Interviewer: The starting design is a nanobody against a clostridial HTH MarR-type domain-containing protein, with both chains numbered sequentially rather than by an antibody scheme.

Target: MIQDYNAIPVDTLFNQLNEKANEVYKFVMLYSQYMSEQHYYGVGIPINMVEIHTLTAIEENPGITISQLASMWQRTNSALSQTATKLEQKGYIIRRKDPNNARNVQLYATESGQELSVAHKAYDTMNVTQTLQELSRSCTPQQIDNFFYVLHAYIQLLEQDQE

Nanobody: QVQLVESGGGLVQAGGSLRLSCAASGSISSRPIMGWYRQAPGKQRELVAAIARNGITYYADSVKGRFTISRDNAKNTVYLQMNSLKPGDTAVYYCNLYQNGYFPSEEYWGQGTQVTVSS

A model of the two together, with the target as the first chain:
Amino acid sequence: MIQDYNAIPVDTLFNQLNEKANEVYKFVMLYSQYMSEQHYYGVGIPINMVEIHTLTAIEENPGITISQLASMWQRTNSALSQTATKLEQKGYIIRRKDPNNARNVQLYATESGQELSVAHKAYDTMNVTQTLQELSRSCTPQQIDNFFYVLHAYIQLLEQDQE
Amino acid sequence: QVQLVESGGGLVQAGGSLRLSCAASGSISSRPIMGWYRQAPGKQRELVAAIARNGITYYADSVKGRFTISRDNAKNTVYLQMNSLKPGDTAVYYCNLYQNGYFPSEEYWGQGTQVTVSS
Repeated sequence: MIQDYNAIPVDTLFNQLNEKANEVYKFVMLYSQYMSEQHYYGVGIPINMVEIHTLTAIEENPGITISQLASMWQRTNSALSQTATKLEQKGYIIRRKDPNNARNVQLYATESGQELSVAHKAYDTMNVTQTLQELSRSCTPQQIDNFFYVLHAYIQLLEQDQE
Repeated sequence: QVQLVESGGGLVQAGGSLRLSCAASGSISSRPIMGWYRQAPGKQRELVAAIARNGITYYADSVKGRFTISRDNAKNTVYLQMNSLKPGDTAVYYCNLYQNGYFPSEEYWGQGTQVTVSS
């Protein structure tokens, strides 16, 4: 709902808007810390969220290239190449040259990478479901839906600014 | 600070049934996910079934329709009812507890219980 911002004293409006911006900042900082934390998915070696999501993208898209992954996640080729190297060193993916273009390197999940990806998808689904249930203790379903709707719109604005 | 005690493994004929139990004690969060992994000799450990505190379940495709995971929240215990067992189900079964902490995440394992399915 749009408020009449002309009816609010300037200092009060500034404080209200600054509080909203600070909530976004705090959310991003906390979620970034969560994404960087090491986790175990029953296969012995700790792995962070960037690595495990990259593995699942490879598992779901056999033969995907670094450039395709970088486009998918709005990341640099260098950052994704480093992640792929770590996954390869851990034995979760392999690299093969594209038979139709020897300069393209295609990525594939190994058997152990497929098992790790399965565990990741199962636990991620369970974790998201539990988070939504916990949010519903203090938020209505409409408020939760509106959050994701606004988040989607905000992501689109940020993506447009990077063009 | 979480201990997992497994029971219920053993030797069974193909087509038979077993029920595994895993009781958790200690500092258990409000968001535990408990489940069962298995590992056959020379194979990777694989997730078999898991259940969240809210009752949402997961089953590996190889066990869907044959295995049922359930939980008793008051006892912090999970059960795996394994029906229509096949020789390919032979493995060490490990109970697992994952505490869904945003900071930090914690994971605990039982010592494992052998399940052997004879043809």

How does it sit?

Designer: The structures and binding effects are all computed predictions, not measurements. CDR1 and CDR2 lie along the target's helix from A122 to E134. CDR3 reaches that helix, another at L30 to Y34, and the loop around Y40. Framework residues Y37 and L47 meet target Y123.

Interviewer: Take S30D, R31F, R53K and Y102D together. Binder S30 and R53 only graze the target, R31 salt-bridges to its E134, and Y102 rests on its Y34. Does this mutant improve binding?

Designer: No, it is a large predicted regression, with no reliable pose. Losing the R31 and Y102 contacts may be responsible, but the changes aren't separated here.

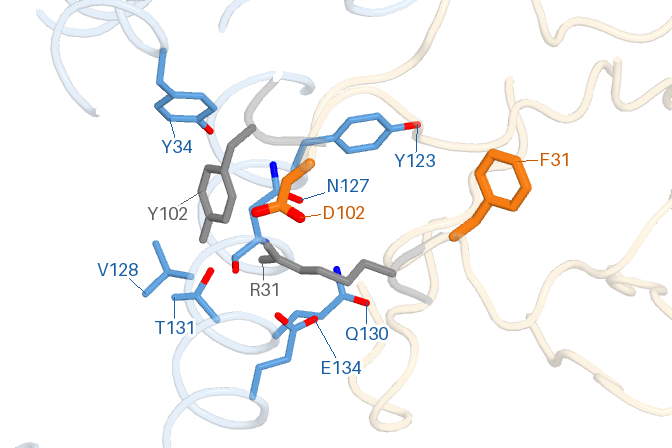
R31F and Y102D laid onto the earlier pose, with old side chains gray, new ones orange, and target residues including Y34, T131 and E134 blue. These views use one predicted model apiece and draw its polar contacts as dashes; some don't hold up in repeat predictions, and the text doesn't count them.

Interviewer: Binder R31 also hydrogen-bonds to target T131 and the N127 backbone. How does R31S alone change affinity?

Designer: It probably lowers it, and the pose is uncertain. Serine presumably lacks the reach and charge to tie those helix residues together.

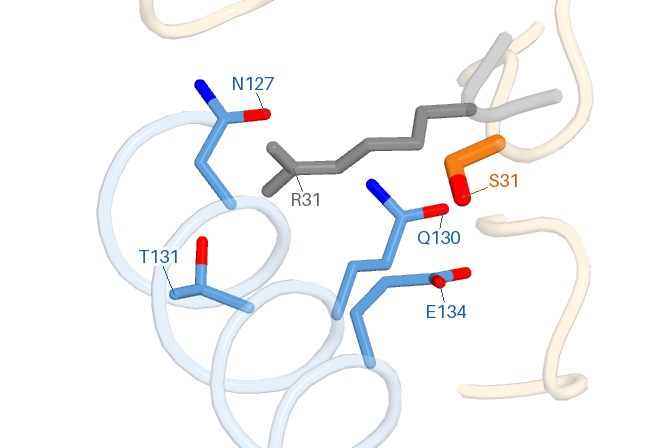
R31S beside target N127, Q130, T131 and E134.

Interviewer: P32, in CDR1, brushes target Q130. Would P32N mature affinity?

Designer: Yes, in the prediction, and it becomes the baseline. Asparagine also just brushes Q130, so the contacts don't explain the gain. Removing proline may let the loop settle better.

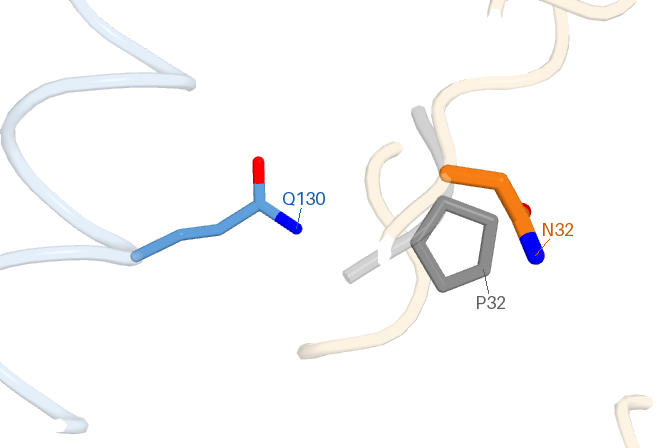
P32N beside target Q130.

Interviewer: In CDR3, E107 lies against target Y40 and hydrogen-bonds to the G42 backbone. Is the binder improved by E107S?

Designer: It appears not; predicted binding worsens. Serine keeps the Y40 contact but loses the bond, probably because it is too short.

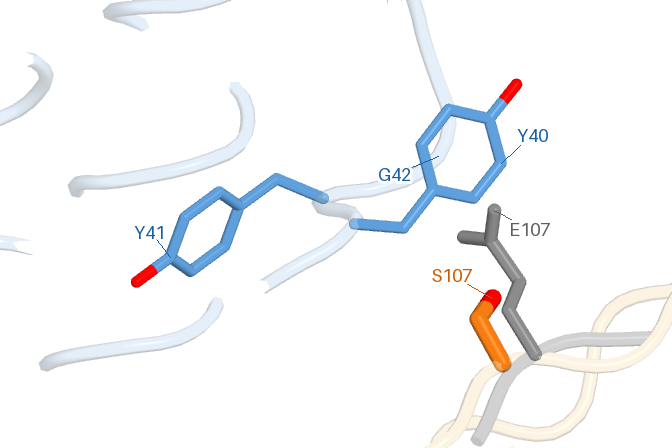
E107S beside target Y40, Y41 and G42.

Interviewer: P104, also in CDR3, grazes target E37. Would you expect P104S to loosen the hold?

Designer: No, I'd expect it to tighten, and it joins the baseline. Serine makes no lasting contact itself, but binder Y37 and E107 gain bonds to the target backbone at G42 and V43. A more flexible CDR3 may fit that loop better.

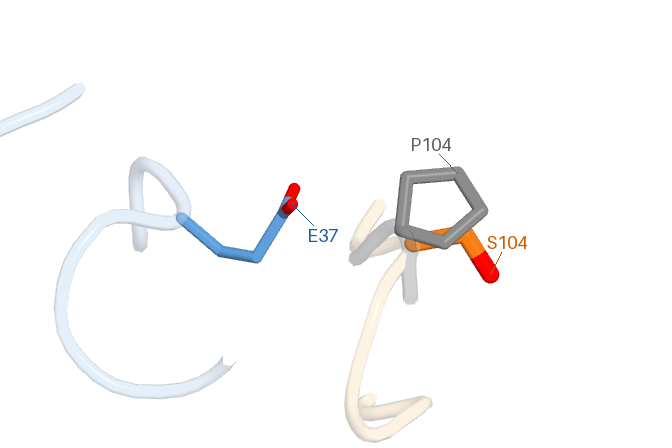
P104S beside target E37.

Interviewer: CDR3's N100 hydrogen-bonds to target N127 and Q130. With N100E, is binding tightened or loosened?

Designer: Loosened, by the look of the prediction. Glutamate only skims target H39 and N127. An amide can both donate and accept hydrogen bonds, which likely suits these partners better than a carboxylate.

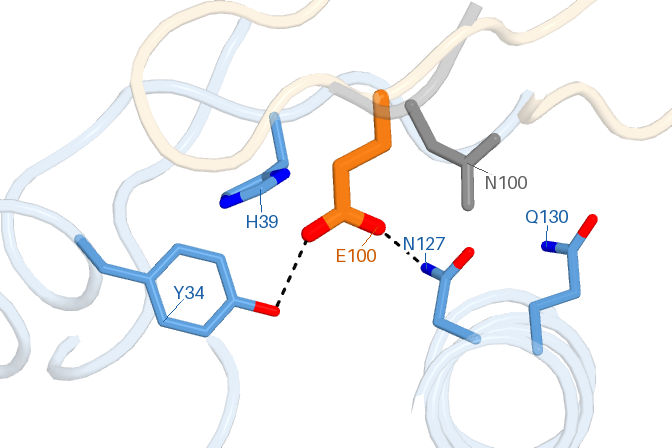
N100E among target Y34, H39, N127 and Q130.

Interviewer: T57, in CDR2, has no stable target contact. Does T57D represent an improvement?

Designer: No, modelled binding is neither better nor worse, so the baseline stands. Aspartate makes no stable contact either, which may explain the tolerance.

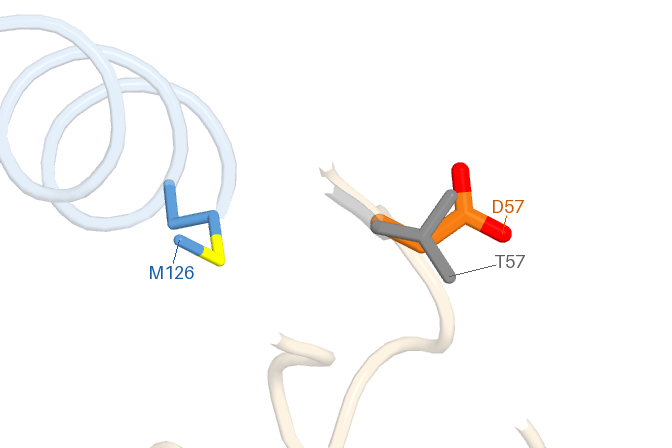
T57D with target M126.

Interviewer: Now combine N54S, Y58F, N100S and F103L. Besides N100's two bonds, binder N54 touches target Q133, Y58 meets A122, and F103 covers Q33 and Y34. What happens to affinity?

Designer: It probably falls. F58 still meets target A122 and L103 finds L30, but both serines make only glancing contact. The lost N100 bonds are one plausible cause among several.

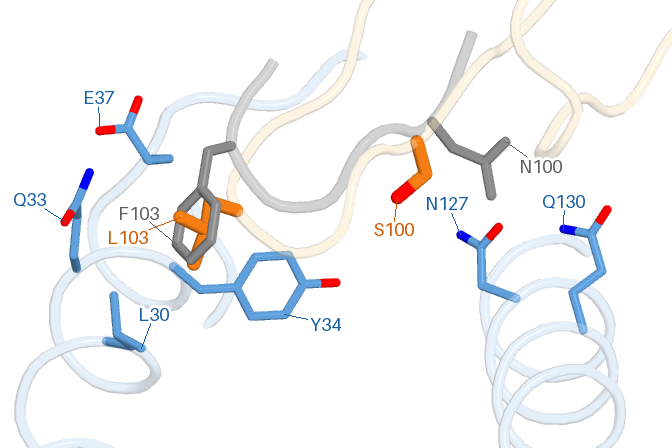
F103L and N100S with target L30, Q33, Y34, N127 and Q130.

Interviewer: CDR3's Y102 rests on target Y34 and hydrogen-bonds to T131 and E134. Is Y102L an affinity-maturing change?

Designer: No, it sharply erodes predicted affinity. Leucine hardly reaches Y34 and makes neither bond. The site seems to want both the ring and its hydroxyl.

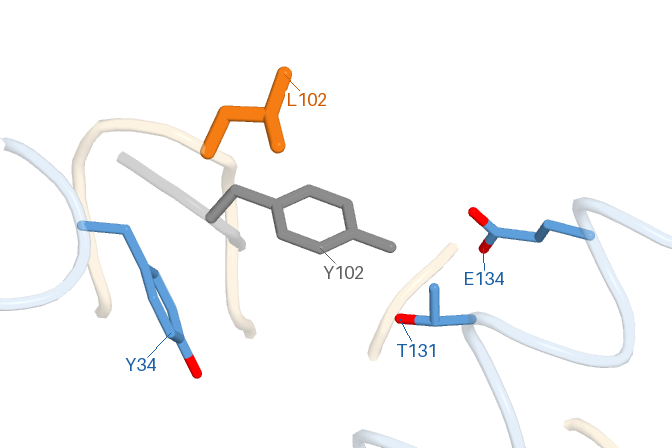
Y102L beside target Y34, T131 and E134.

Interviewer: Consider R31L, Y102R, S105A and E107R. Binder R31 and Y102 both bond to target T131 and E134, while S105 and E107 bond to the target loop's backbone. Is the binder improved?

Designer: It appears not; predicted binding is far worse, and no convincing pose emerges. Disrupting polar contacts on helix and loop together may be too much.

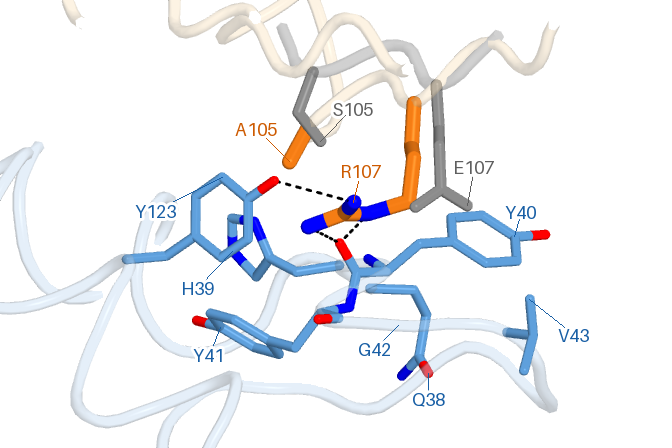
E107R and S105A along target Q38 to V43.

Interviewer: Would N100Y, replacing the binder's amide at target N127 and Q130, loosen the hold?

Designer: Yes, it is predicted to loosen greatly, leaving the nanobody without a dependable placement. The ring is probably too bulky for this small polar site.

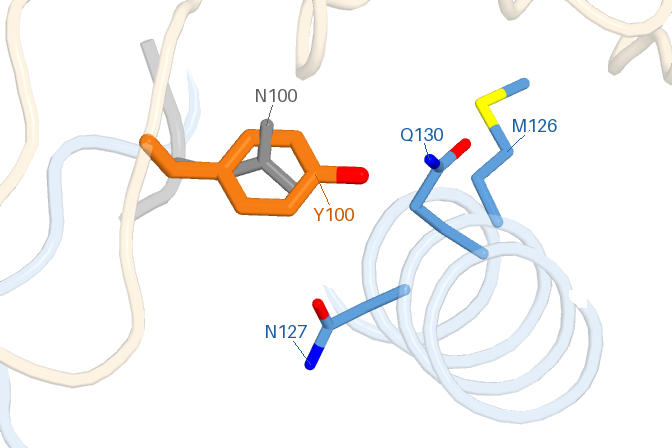
N100Y beside target M126, N127 and Q130.

Interviewer: Suppose N100Y comes with N32S, N54W and Y58I. Binder N32 bonds through its backbone to target Q130, while N54 and Y58 touch target Q133 and A122. Tighter or looser?

Designer: Much looser in the prediction, again without a trustworthy pose. N100Y does that alone, so this says little about the others.

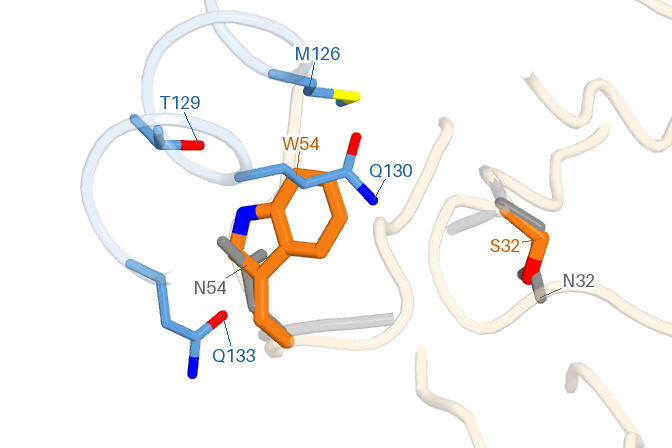
N54W and N32S laid onto the earlier pose, near target T129, Q130 and Q133.

Interviewer: Next are S30D, F103H, S104P and E107A. Binder S30 and S104 have no regular partners, F103 covers target Q33 and Y34, and E107 bonds to the target backbone from G42 to G44. Is this an improvement?

Designer: No, a large computed regression. D30 stays free, and H103, P104 and A107 only graze the target. Lost packing, lost bonds and the restored proline could all contribute.

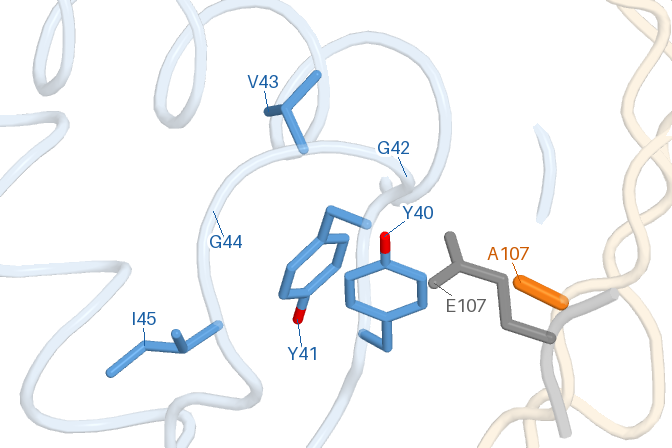
E107A beside target Y40 to I45.

Interviewer: CDR1's I33 sits against target Y123 and M126. How does I33F change affinity?

Designer: It probably lowers it a great deal. The modelled pose shifts, the ring meets target Y41, G42 and Y123, and binder R31 and N32 lose bonds to the helix. Phenylalanine seems too big for the original seat.

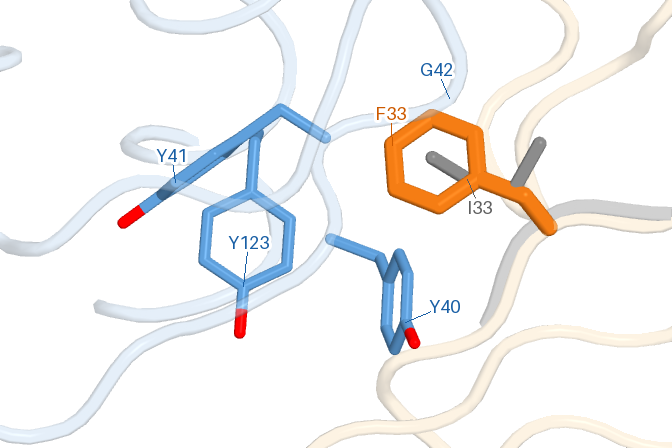
I33F with the old binder laid onto the new pose, near target Y41, G42 and Y123.

Interviewer: Take R53N, T57D, F103I and E107S. Binder R53 skims target Q130, T57 is free, F103 covers target Q33 and Y34, and E107 grips the target loop. Would this mutant mature affinity?

Designer: Yes, predicted affinity rises, making this the baseline. N53 hydrogen-bonds to target Q130, and I103 contacts L30 as well as Q33 and Y34. S107 gives up the backbone bonds, but framework Y37 gains contact with target Y41 and V43, and framework R45 bonds to Y40. That may offset E107S, which hurts alone on an earlier baseline. No single change can take the credit.

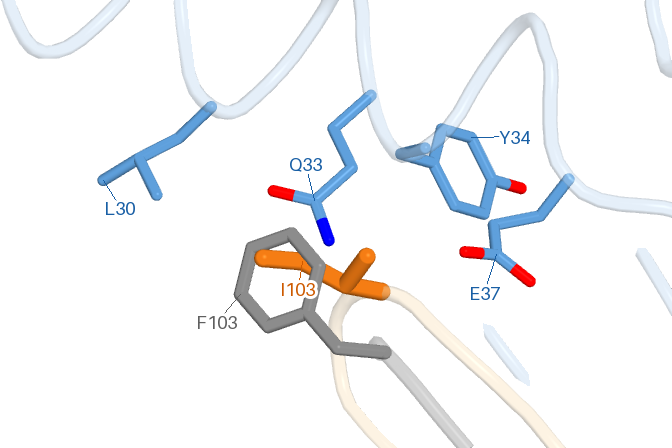
F103I among target L30, Q33, Y34 and E37.

Interviewer: Binder S107 now just brushes target Y40. Is the design improved by S107A?

Designer: It appears not; computed binding worsens greatly. Alanine lies against Y40, but binder R45 loses its bond there and Y37 loses contact with target Y41. Serine's hydroxyl may support that arrangement indirectly.

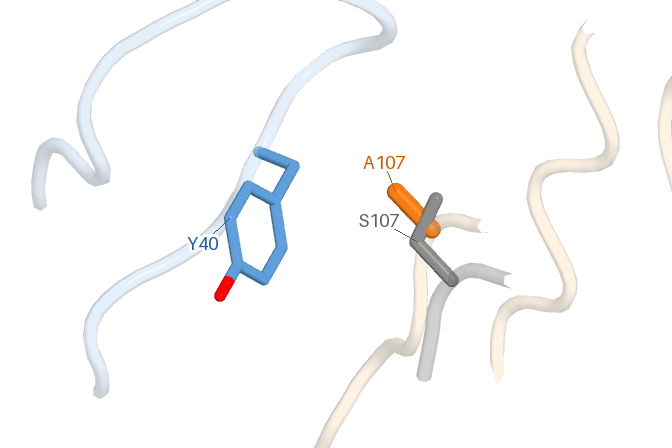
S107A beside target Y40.

Interviewer: Binder N100 still bonds to target N127 and Q130. Would N100E loosen the hold on this baseline?

Designer: Yes, the predicted loss is large. Glutamate bonds to target Y34 and N127, but the Q130 bond goes, as do binder R45's bonds to the loop. The new contacts apparently don't compensate.

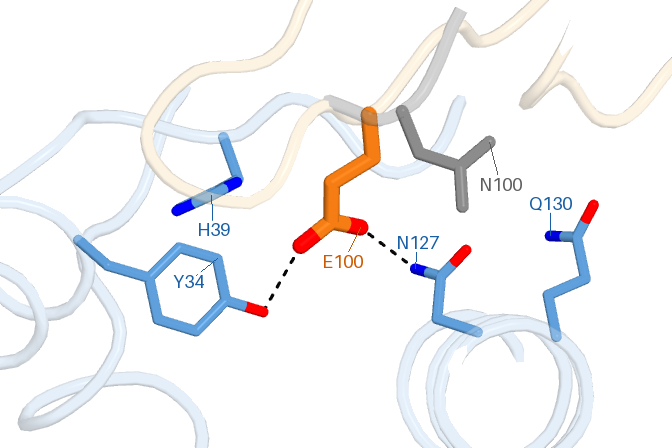
N100E with target Y34, H39, N127 and Q130.

Interviewer: Binder S104 lightly touches target E37 and H39. With S104K, is binding tightened or loosened?

Designer: Seemingly neither, in the prediction, so serine stays. Lysine rests against E37 without forming a salt bridge, perhaps explaining why its charge adds nothing.

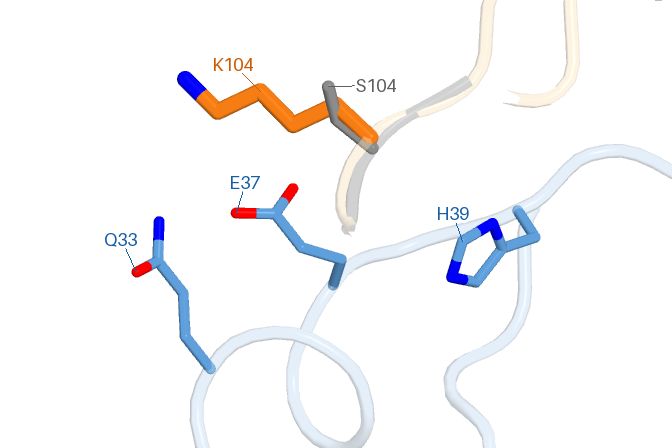
S104K near target Q33, E37 and H39.

Interviewer: Which design comes out best overall?

Designer: The one carrying P32N, R53N, T57D, F103I, P104S and E107S. It is predicted to bind far better than the start, with a confidently modelled interface.

Its sequence: QVQLVESGGGLVQAGGSLRLSCAASGSISSRNIMGWYRQAPGKQRELVAAIANNGIDYYADSVKGRFTISRDNAKNTVYLQMNSLKPGDTAVYYCNLYQNGYISSESYWGQGTQVTVSS

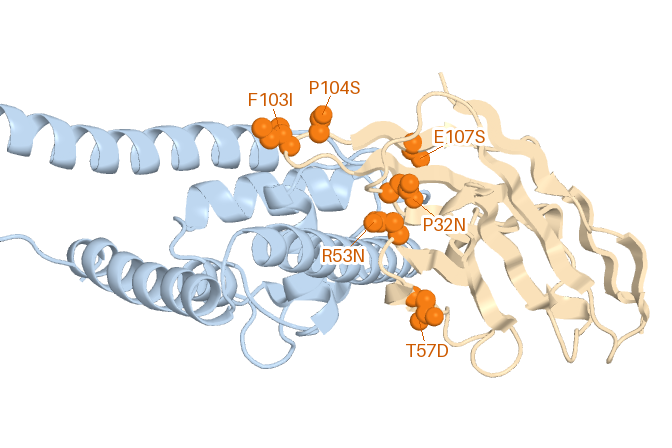
The final complex, with the target pale blue, the binder pale orange, and side chains that differ from the start as orange spheres.

Interviewer: What does this target want from a binder?

Designer: The predictions favor specific polar partners for its helix from N127 to E134: a long, positive arginine at binder position 31, a compact amide at 100 and tyrosine at 102. They favor isoleucine at 33 against target Y123 and M126, and asparagine and serine over the prolines at binder 32 and 104. N53 and I103 look useful, though only as part of a combination. Near the target's Y40 loop, they favor a polar residue at 107, either glutamate bonding directly or serine alongside framework Y37 and R45.

Binder positions 57 and 104 tolerate the charges tried. The predictions argue against an aromatic ring at 33 or 100, glutamate at 100, alanine at 107, and stripping the polar groups from R31 or Y102.